Shaping a minibinder against a Nitrospira protein-glutamate methylesterase

The starting design is an 81-residue minibinder that lays its first and fourth helices against a patch of loops and helices on a protein-glutamate methylesterase from Nitrospira. All structures and binding effects here are predicted, not measured.

Target sequence: MTDQASSRRNVIVIGASLGGVNALQYLCANLPSDLPATVGVVIHRSPWWVSNIPAIYGRTPGGIRVQEAQAHDVLKEGVVYFAPADHHMQFGKGVIQLTRGPKLHFTRPAADALFISAAKTFGDRVIGVVLTGGGADGAHGLIAIKASGGVSVVQDPKEAVDPSMPVNGIRMDSVDHVTPLAELPKLLWCLTTEVAEKRL

Starting binder: QPPEYLTKLEELEGMEEIMLQKNFLEFQYKNNPKFSGSKELKKKTDEFLKQLKIVEKNPQLYKEFLKANKIFKEILKEMDR

Predicted starting complex, target first:
Amino acid sequence: MTDQASSRRNVIVIGASLGGVNALQYLCANLPSDLPATVGVVIHRSPWWVSNIPAIYGRTPGGIRVQEAQAHDVLKEGVVYFAPADHHMQFGKGVIQLTRGPKLHFTRPAADALFISAAKTFGDRVIGVVLTGGGADGAHGLIAIKASGGVSVVQDPKEAVDPSMPVNGIRMDSVDHVTPLAELPKLLWCLTTEVAEKRL
Amino acid sequence: QPPEYLTKLEELEGMEEIMLQKNFLEFQYKNNPKFSGSKELKKKTDEFLKQLKIVEKNPQLYKEFLKANKIFKEILKEMDR
């Protein structure tokens, strides 16, 4: 009974690669600051690459809070956590775990590490999003999210700078949504504010 | 250990990020009187734009991206003063 009322989708996990800096800047600038979800982001980065994440993605006045994840950060709604370079970021039971396990798809961080951990931990509360990028990272994670009752989303490949990641997501499973980037903030708002039983 | 030369993918990813940094600085210069009225922020922004031109001519050299990122970080520090 209360599981249905408490099973609101409140965990968003996002993966991107080439073209992802612009896509994620747009998304962070247009997500409402009161979004009732915690957001995890993997963008592929070389291990030595230095970025100032809040300055790049969190500069919209009054926008959603953006930060680079630190080990043991407590997951909060209305916050976007970017995986640091050279670590896999996993969503554990209410906290962020950073590990230096083997590279996946020749990369660390990898979207699959984040997505699979979120699906395992949060089940049907998870929305997985794969944006522009090269390769197939995120596709297995979207399968895991959907198999756990979550929602799978890909950026419309027709507009993606590199359509490979969205296309591979589509090829691996029937994704729930194929969405232009401009429409993604509204979709995520709708998905996080819906009651799970609405769709009967 | 950072490489001397970037792969083609790394060039593209790095160029994406640095262009967002450029666009941010141009927006601040045009639209933020505190920013445009600061001699120090103007000086550092000019340094960043010069370094960006070097990056554009040498996109395979990681050291040039790192120099641009350092200048950008200094600008952010100065904005917070």

On binder helix 1, Leu9 and Leu12 cover target Leu18, Glu16 hydrogen bonds to the backbone of target Gly19, and Leu20 rests on target Val21, Gln25 and Ile56. On helix 4, Tyr62 and Asn69 hydrogen bond to the backbones of target Trp48 and Val50, respectively. Both helices touch target Trp48 and Trp49. Every mutation is in the binder, and each variant is compared with its parent sequence, the best design so far.

Carrying Pro2 to Glu, Glu13 to Ala and Phe24 to Met, the binder is predicted to bind worse than the parent sequence. In the parent, Pro2 lies against target Trp48 and Phe24 against target Arg59, while Glu13 grazes target Ser17, Leu18 and His44. The variant cannot be placed reliably, so lost ring packing is only a possible cause. The parent stays.

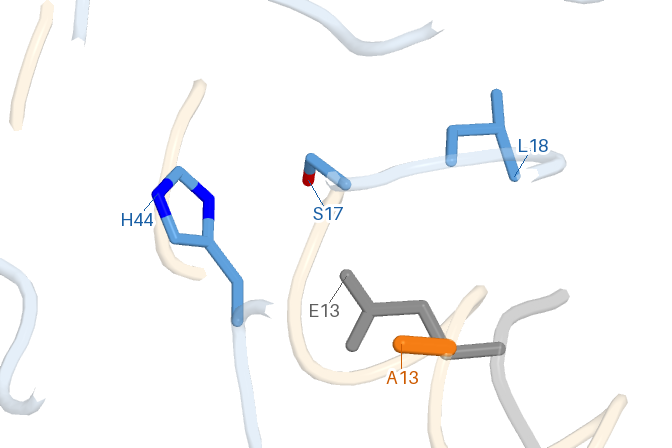
Glu13 to Ala, with the old side chain gray, the new one orange, and target Ser17, Leu18 and His44 blue. Throughout, dashed lines are the polar contacts of just the one model drawn; the text goes by what most predictions agree on, which may be fewer bonds.

With Gly14 to His, Glu17 to Val and Ser38 to Asn, the binder is predicted to bind far more tightly. On helix 1, His14 packs against target Trp49, which glycine hardly reached. Val17 gives up glutamate's hydrogen bonds to target Trp49 and Ser51 and sits against target Trp49 and Ile53. Loop residue 38 makes no lasting contact. Better packing around the tryptophan plausibly outweighs the lost bonds, though no mutation is tested alone. This becomes the parent sequence.

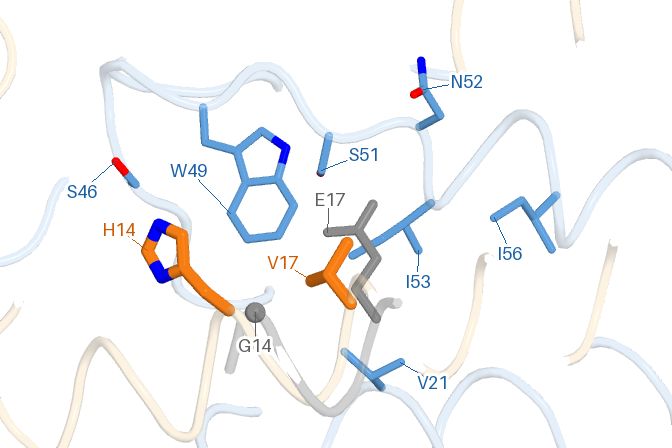
Glu17 to Val and Gly14 to His near target Trp49, Ser51, Ile53 and Ile56.

The variant with Glu16 to Val, Tyr62 to Trp and Phe72 to Arg shows a large loss in computed affinity and is dropped. Its placement is uncertain, but valine cannot reproduce Glu16's side-chain bond to target Gly19. Tryptophan may disturb Tyr62's bonds to the backbone of target Trp48 and Trp49, and arginine brings charge where Phe72, on helix 4, meets target Asn52 and Ile56.

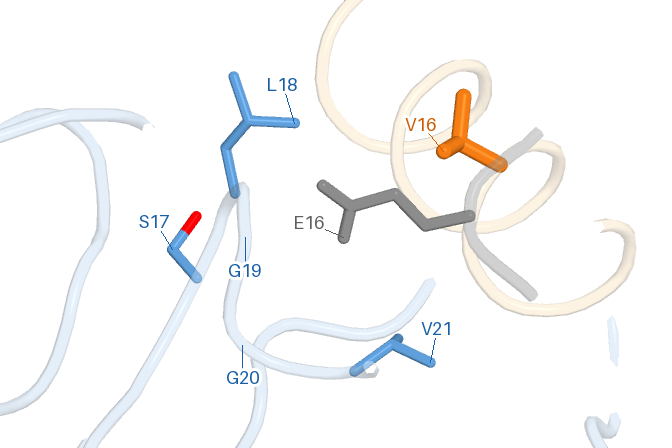
Glu16 to Val, overlaid on the parent's pose, near target Leu18, Gly19 and Val21.

Predicted affinity after Phe65 to Trp, Asn69 to Phe and Phe72 to Trp stands far below that of the parent sequence, which is kept. No dependable complex emerges. All three helix 4 side chains grow, perhaps crowding the surface around target Trp49 and Asn52, and phenylalanine lacks the amide that bonds to target Val50.

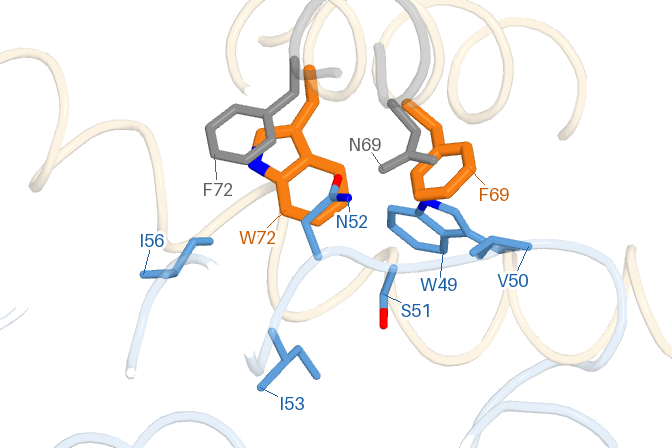
Asn69 to Phe and Phe72 to Trp, overlaid on the parent's pose, near target Trp49, Val50, Asn52 and Ile56.

Carrying Glu16 to Ala, Leu20 to Tyr and Lys73 to Glu, the binder is expected to bind far worse, and is set aside. Its position is unresolved. Alanine removes the group bonding to target Gly19, and tyrosine may be too large for Leu20's place among target Val21, Gln25, Ile56 and Tyr57. Lys73 only skims target Val50 and Asn52 in the parent.

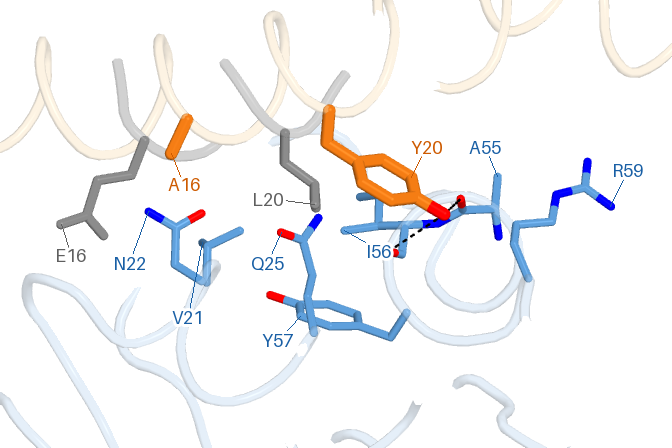
Leu20 to Tyr and Glu16 to Ala beside target Val21, Gln25, Ile56 and Tyr57.

With Pro3 to Leu, Phe72 to Met and Lys73 to Leu, the modelled binder holds far less tightly, so the parent stays. Two rings disappear: Pro3 against target Trp48, and Phe72 against target Asn52 and Ile56. Flexible replacements may fit less well, but there is no trustworthy structure to check.

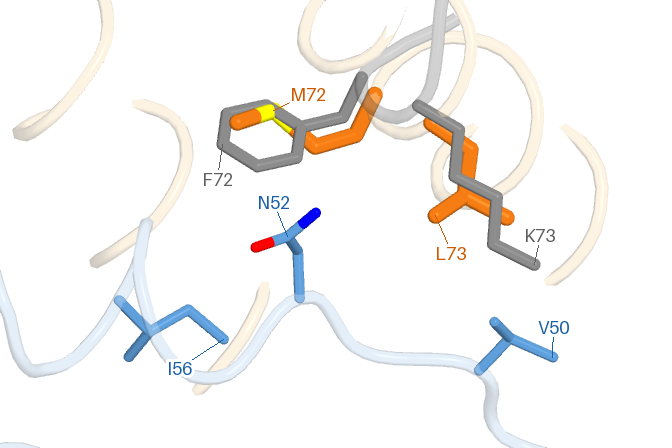
Phe72 to Met and Lys73 to Leu beside target Val50, Asn52 and Ile56.

The variant with Tyr62 to Ala, Phe72 to Trp and Lys73 to Gln shows a large predicted loss in affinity and is discarded. Its binding geometry is unclear. Alanine can supply neither tyrosine's packing nor its hydrogen bonds at target Trp48 and Trp49, a likely cost, although the larger ring at 72 may contribute.

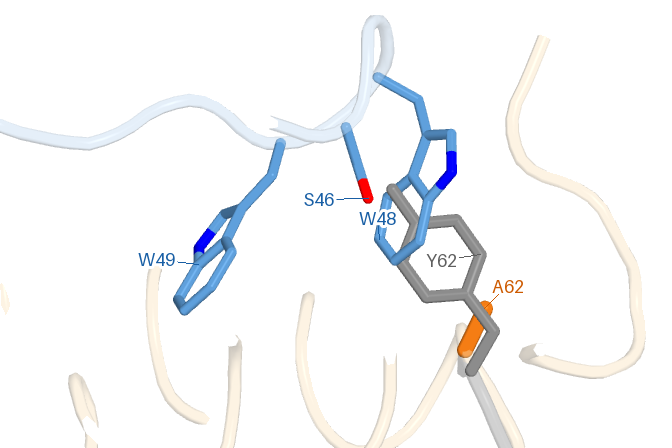
Tyr62 to Ala beside target Ser46, Trp48 and Trp49.

Computed affinity after Glu13 to Asp, Glu16 to Ala and Leu20 to Ile stands far below the parent's. The shorter Asp13 loses a hydrogen bond to target Ser17, Ala16 lets go of target Leu18 and Gly19, and Ile20 no longer reaches target Tyr57. Helix 1 seems to need the reach of the longer side chains, and the parent is retained.

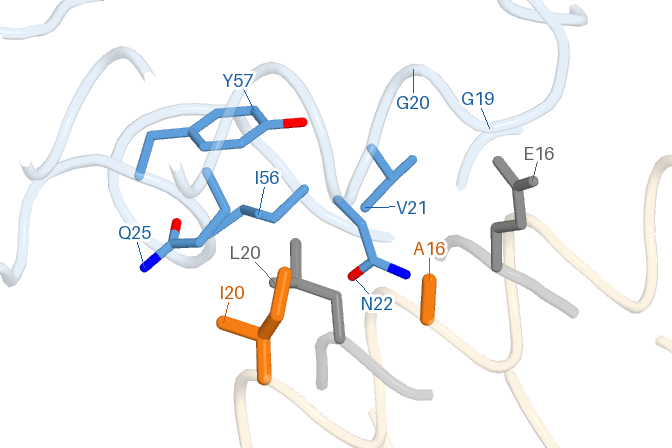
Leu20 to Ile and Glu16 to Ala near target Gly19, Val21, Ile56 and Tyr57.

Carrying His14 to Ile, Phe65 to Lys and Lys73 to Gln, the binder is predicted to bind far worse, and is not kept. Ile14 and Lys65 still touch target Trp49, and Gln73 stays marginal. However, binder Glu16, Val17 and Leu20 lose target Leu18, Ile53 and Tyr57, respectively, suggesting that helix 1 shifts.

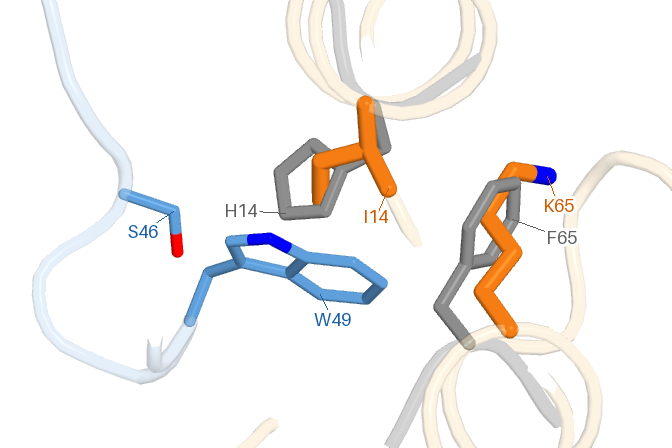
His14 to Ile and Phe65 to Lys beside target Ser46 and Trp49.

With Leu12 to Met, Leu66 to Tyr and Asn69 to Val, the binder is expected to bind far less tightly, leaving the parent in place. The new contacts cannot be assigned. Valine lacks Asn69's bonding group for target Val50, tyrosine adds bulk near target Trp48 and Trp49, and methionine may cover target Leu18 differently.

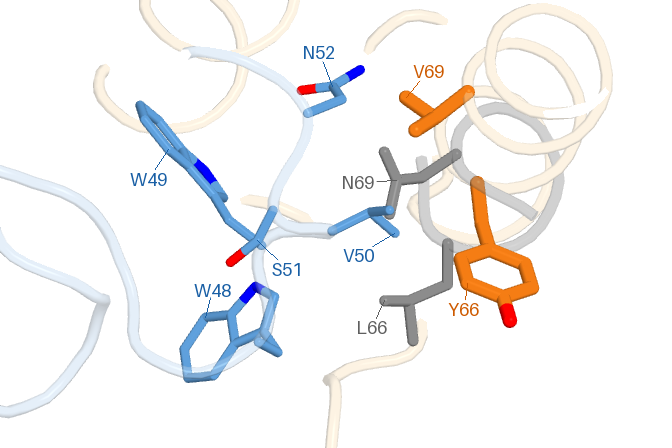
Asn69 to Val and Leu66 to Tyr near target Trp48, Trp49 and Val50.

The variant with Asn69 to Tyr, Phe72 to Leu and Leu76 to Met shows a large loss in modelled affinity and is dropped. In the parent, these helix 4 residues meet target Trp49, Val50, Asn52 and Ile56. Reshaping the whole row may spoil that fit, though the variant's placement is too uncertain to tell.

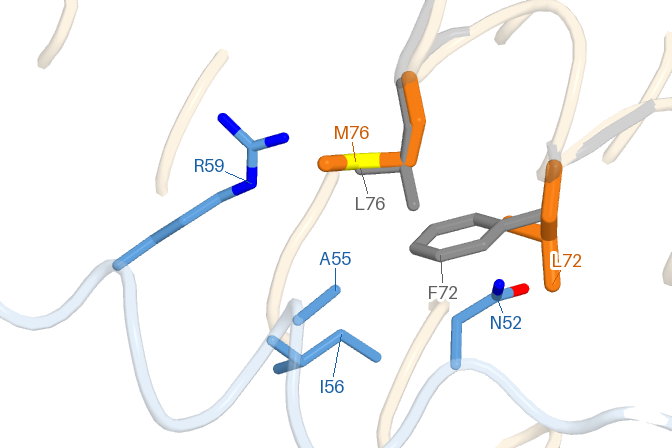
Leu76 to Met and Phe72 to Leu, overlaid on the parent's pose, near target Asn52, Ala55, Ile56 and Arg59.

Predicted affinity after Glu16 to Tyr, Ile18 to Met and Lys73 to Thr stands far below that of the parent, which remains. Met18 gains packing against target Trp49, and Thr73 a hydrogen bond to target Asn52. But Tyr16 abandons target Leu18, Gly19 and Val21, binder Val17 and Leu20 lose some packing, and Tyr62 loses its bond to target Trp48. The new contacts apparently cannot repay these losses.

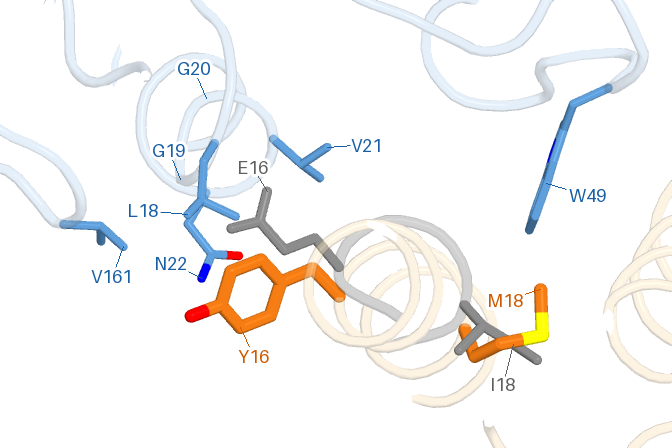
Glu16 to Tyr and Ile18 to Met near target Gly19, Val21, Asn22 and Trp49.

Carrying Pro2 to Gln, Phe65 to Leu and Asp80 to Glu, the binder is computed to bind far worse, and is set aside. Gln2 still meets target Trp48, Leu65 still meets target Trp49, and Glu80 preserves a salt bridge to target Arg59. The contacts do not explain this result.

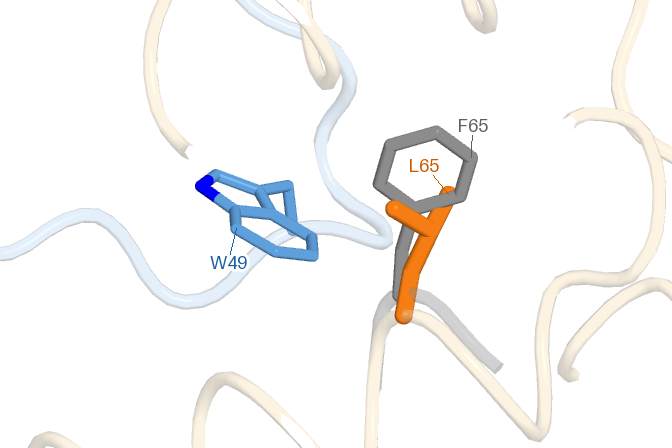
Phe65 to Leu beside target Trp49.

With Ile18 to Trp, Leu20 to Val and Leu76 to Trp, the binder is predicted to bind far less tightly, and the parent stays. No reliable arrangement is found. Valine may underfill Leu20's site by target Ile56 and Tyr57, while the new rings may crowd target Trp49 and Asn52.

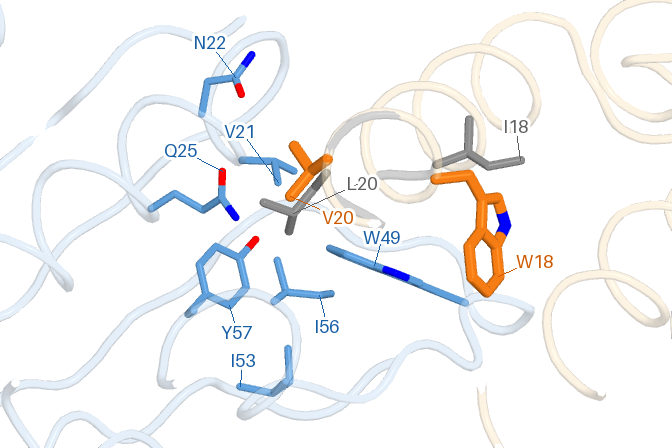
Leu20 to Val and Ile18 to Trp near target Val21, Trp49, Ile56 and Tyr57.

The variant with Pro3 to Trp, Leu12 to Val and Asn69 to Ile shows a large computed loss in affinity and is discarded. Its fit is undetermined. Isoleucine cannot replace the amide that bonds to target Val50, and altered packing at target Trp48 and Leu18 may add to the cost.

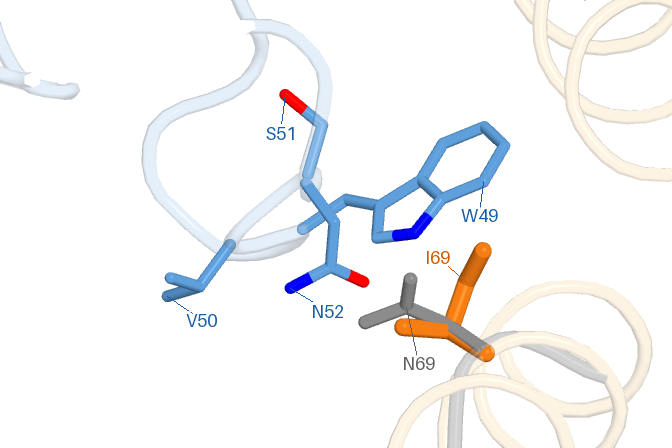
Asn69 to Ile, overlaid on the parent's pose, near target Trp49, Val50 and Asn52.

Expected affinity after Leu9 to Glu, Asn69 to Leu and Leu76 to Ile stands below that of the parent, which is kept. Leu69, similar in size to asparagine but nonpolar, loses the bond to target Val50 and only brushes that loop, a plausible cause. Glu9 also loses a faint contact with target Leu18, and Ile76 trades target Asn52 for Arg59.

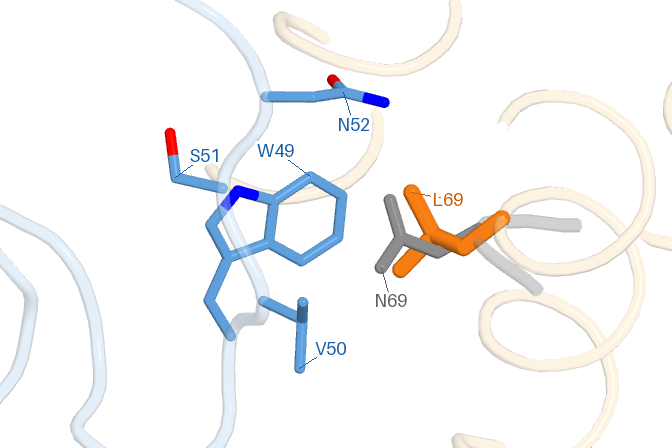
Asn69 to Leu beside target Trp49, Val50, Ser51 and Asn52.

Carrying Glu13 to Ile, Phe65 to Arg and Lys73 to Gln, the binder is predicted to bind better than the parent sequence, and all three are kept. Ile13 exchanges a hydrogen bond to target Ser17 for nonpolar packing against target Leu18. Arg65 leaves target Trp49, while Gln73 settles against target Val50. Binder Glu10 and Gln21 gain hydrogen bonds to target Ser46 and the Ser51 backbone, respectively. Ile13 is an appealing explanation, since Gln73 also occurs in losing variants, but its effect is not isolated.

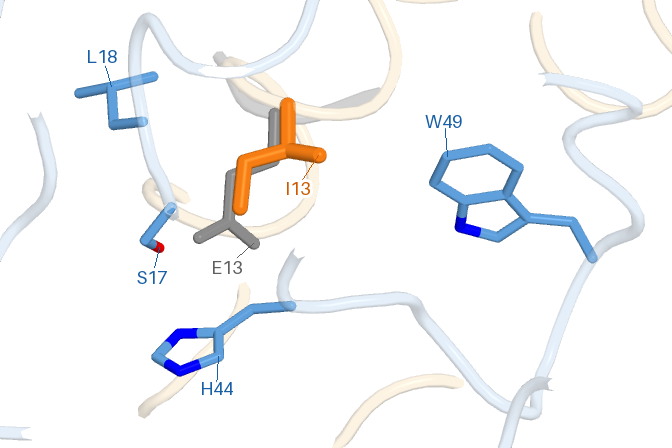
Glu13 to Ile beside target Ser17, Leu18, His44 and Trp49.

This variant is the best design overall, with predicted binding far better than at the start. Its new residues are Ile13, His14, Val17, Asn38, Arg65 and Gln73.

Final binder: QPPEYLTKLEELIHMEVIMLQKNFLEFQYKNNPKFSGNKELKKKTDEFLKQLKIVEKNPQLYKERLKANKIFQEILKEMDR

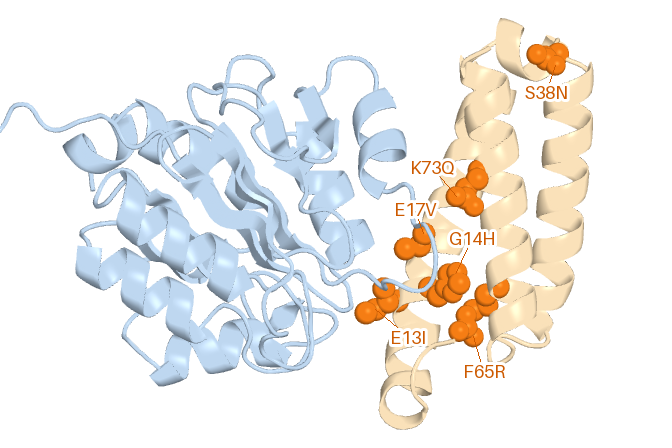
The final complex, with the target pale blue, the binder pale orange, and side chains that differ from the start as orange spheres.

On binder helix 1, the predictions favor close, largely nonpolar packing: Leu12 and Ile13 on target Leu18, His14 and Val17 around target Trp49, Leu20 among target Val21, Ile56 and Tyr57, and Phe24 by target Ile56 and Arg59. On helix 4, they favor Phe72 and Leu76 over target Asn52, with Asp80 paired to target Arg59. They also favor polar groups that meet the target's backbone, from binder Glu16, Tyr62 and Asn69. Binder position 65 need not be aromatic.

Every variant altering binder position 16, 20, 62, 69, 72 or 76 is predicted to bind worse, although always alongside other mutations. Within that limit, the predictions argue against removing the backbone hydrogen bonds or changing the size and shape of these closely fitted side chains.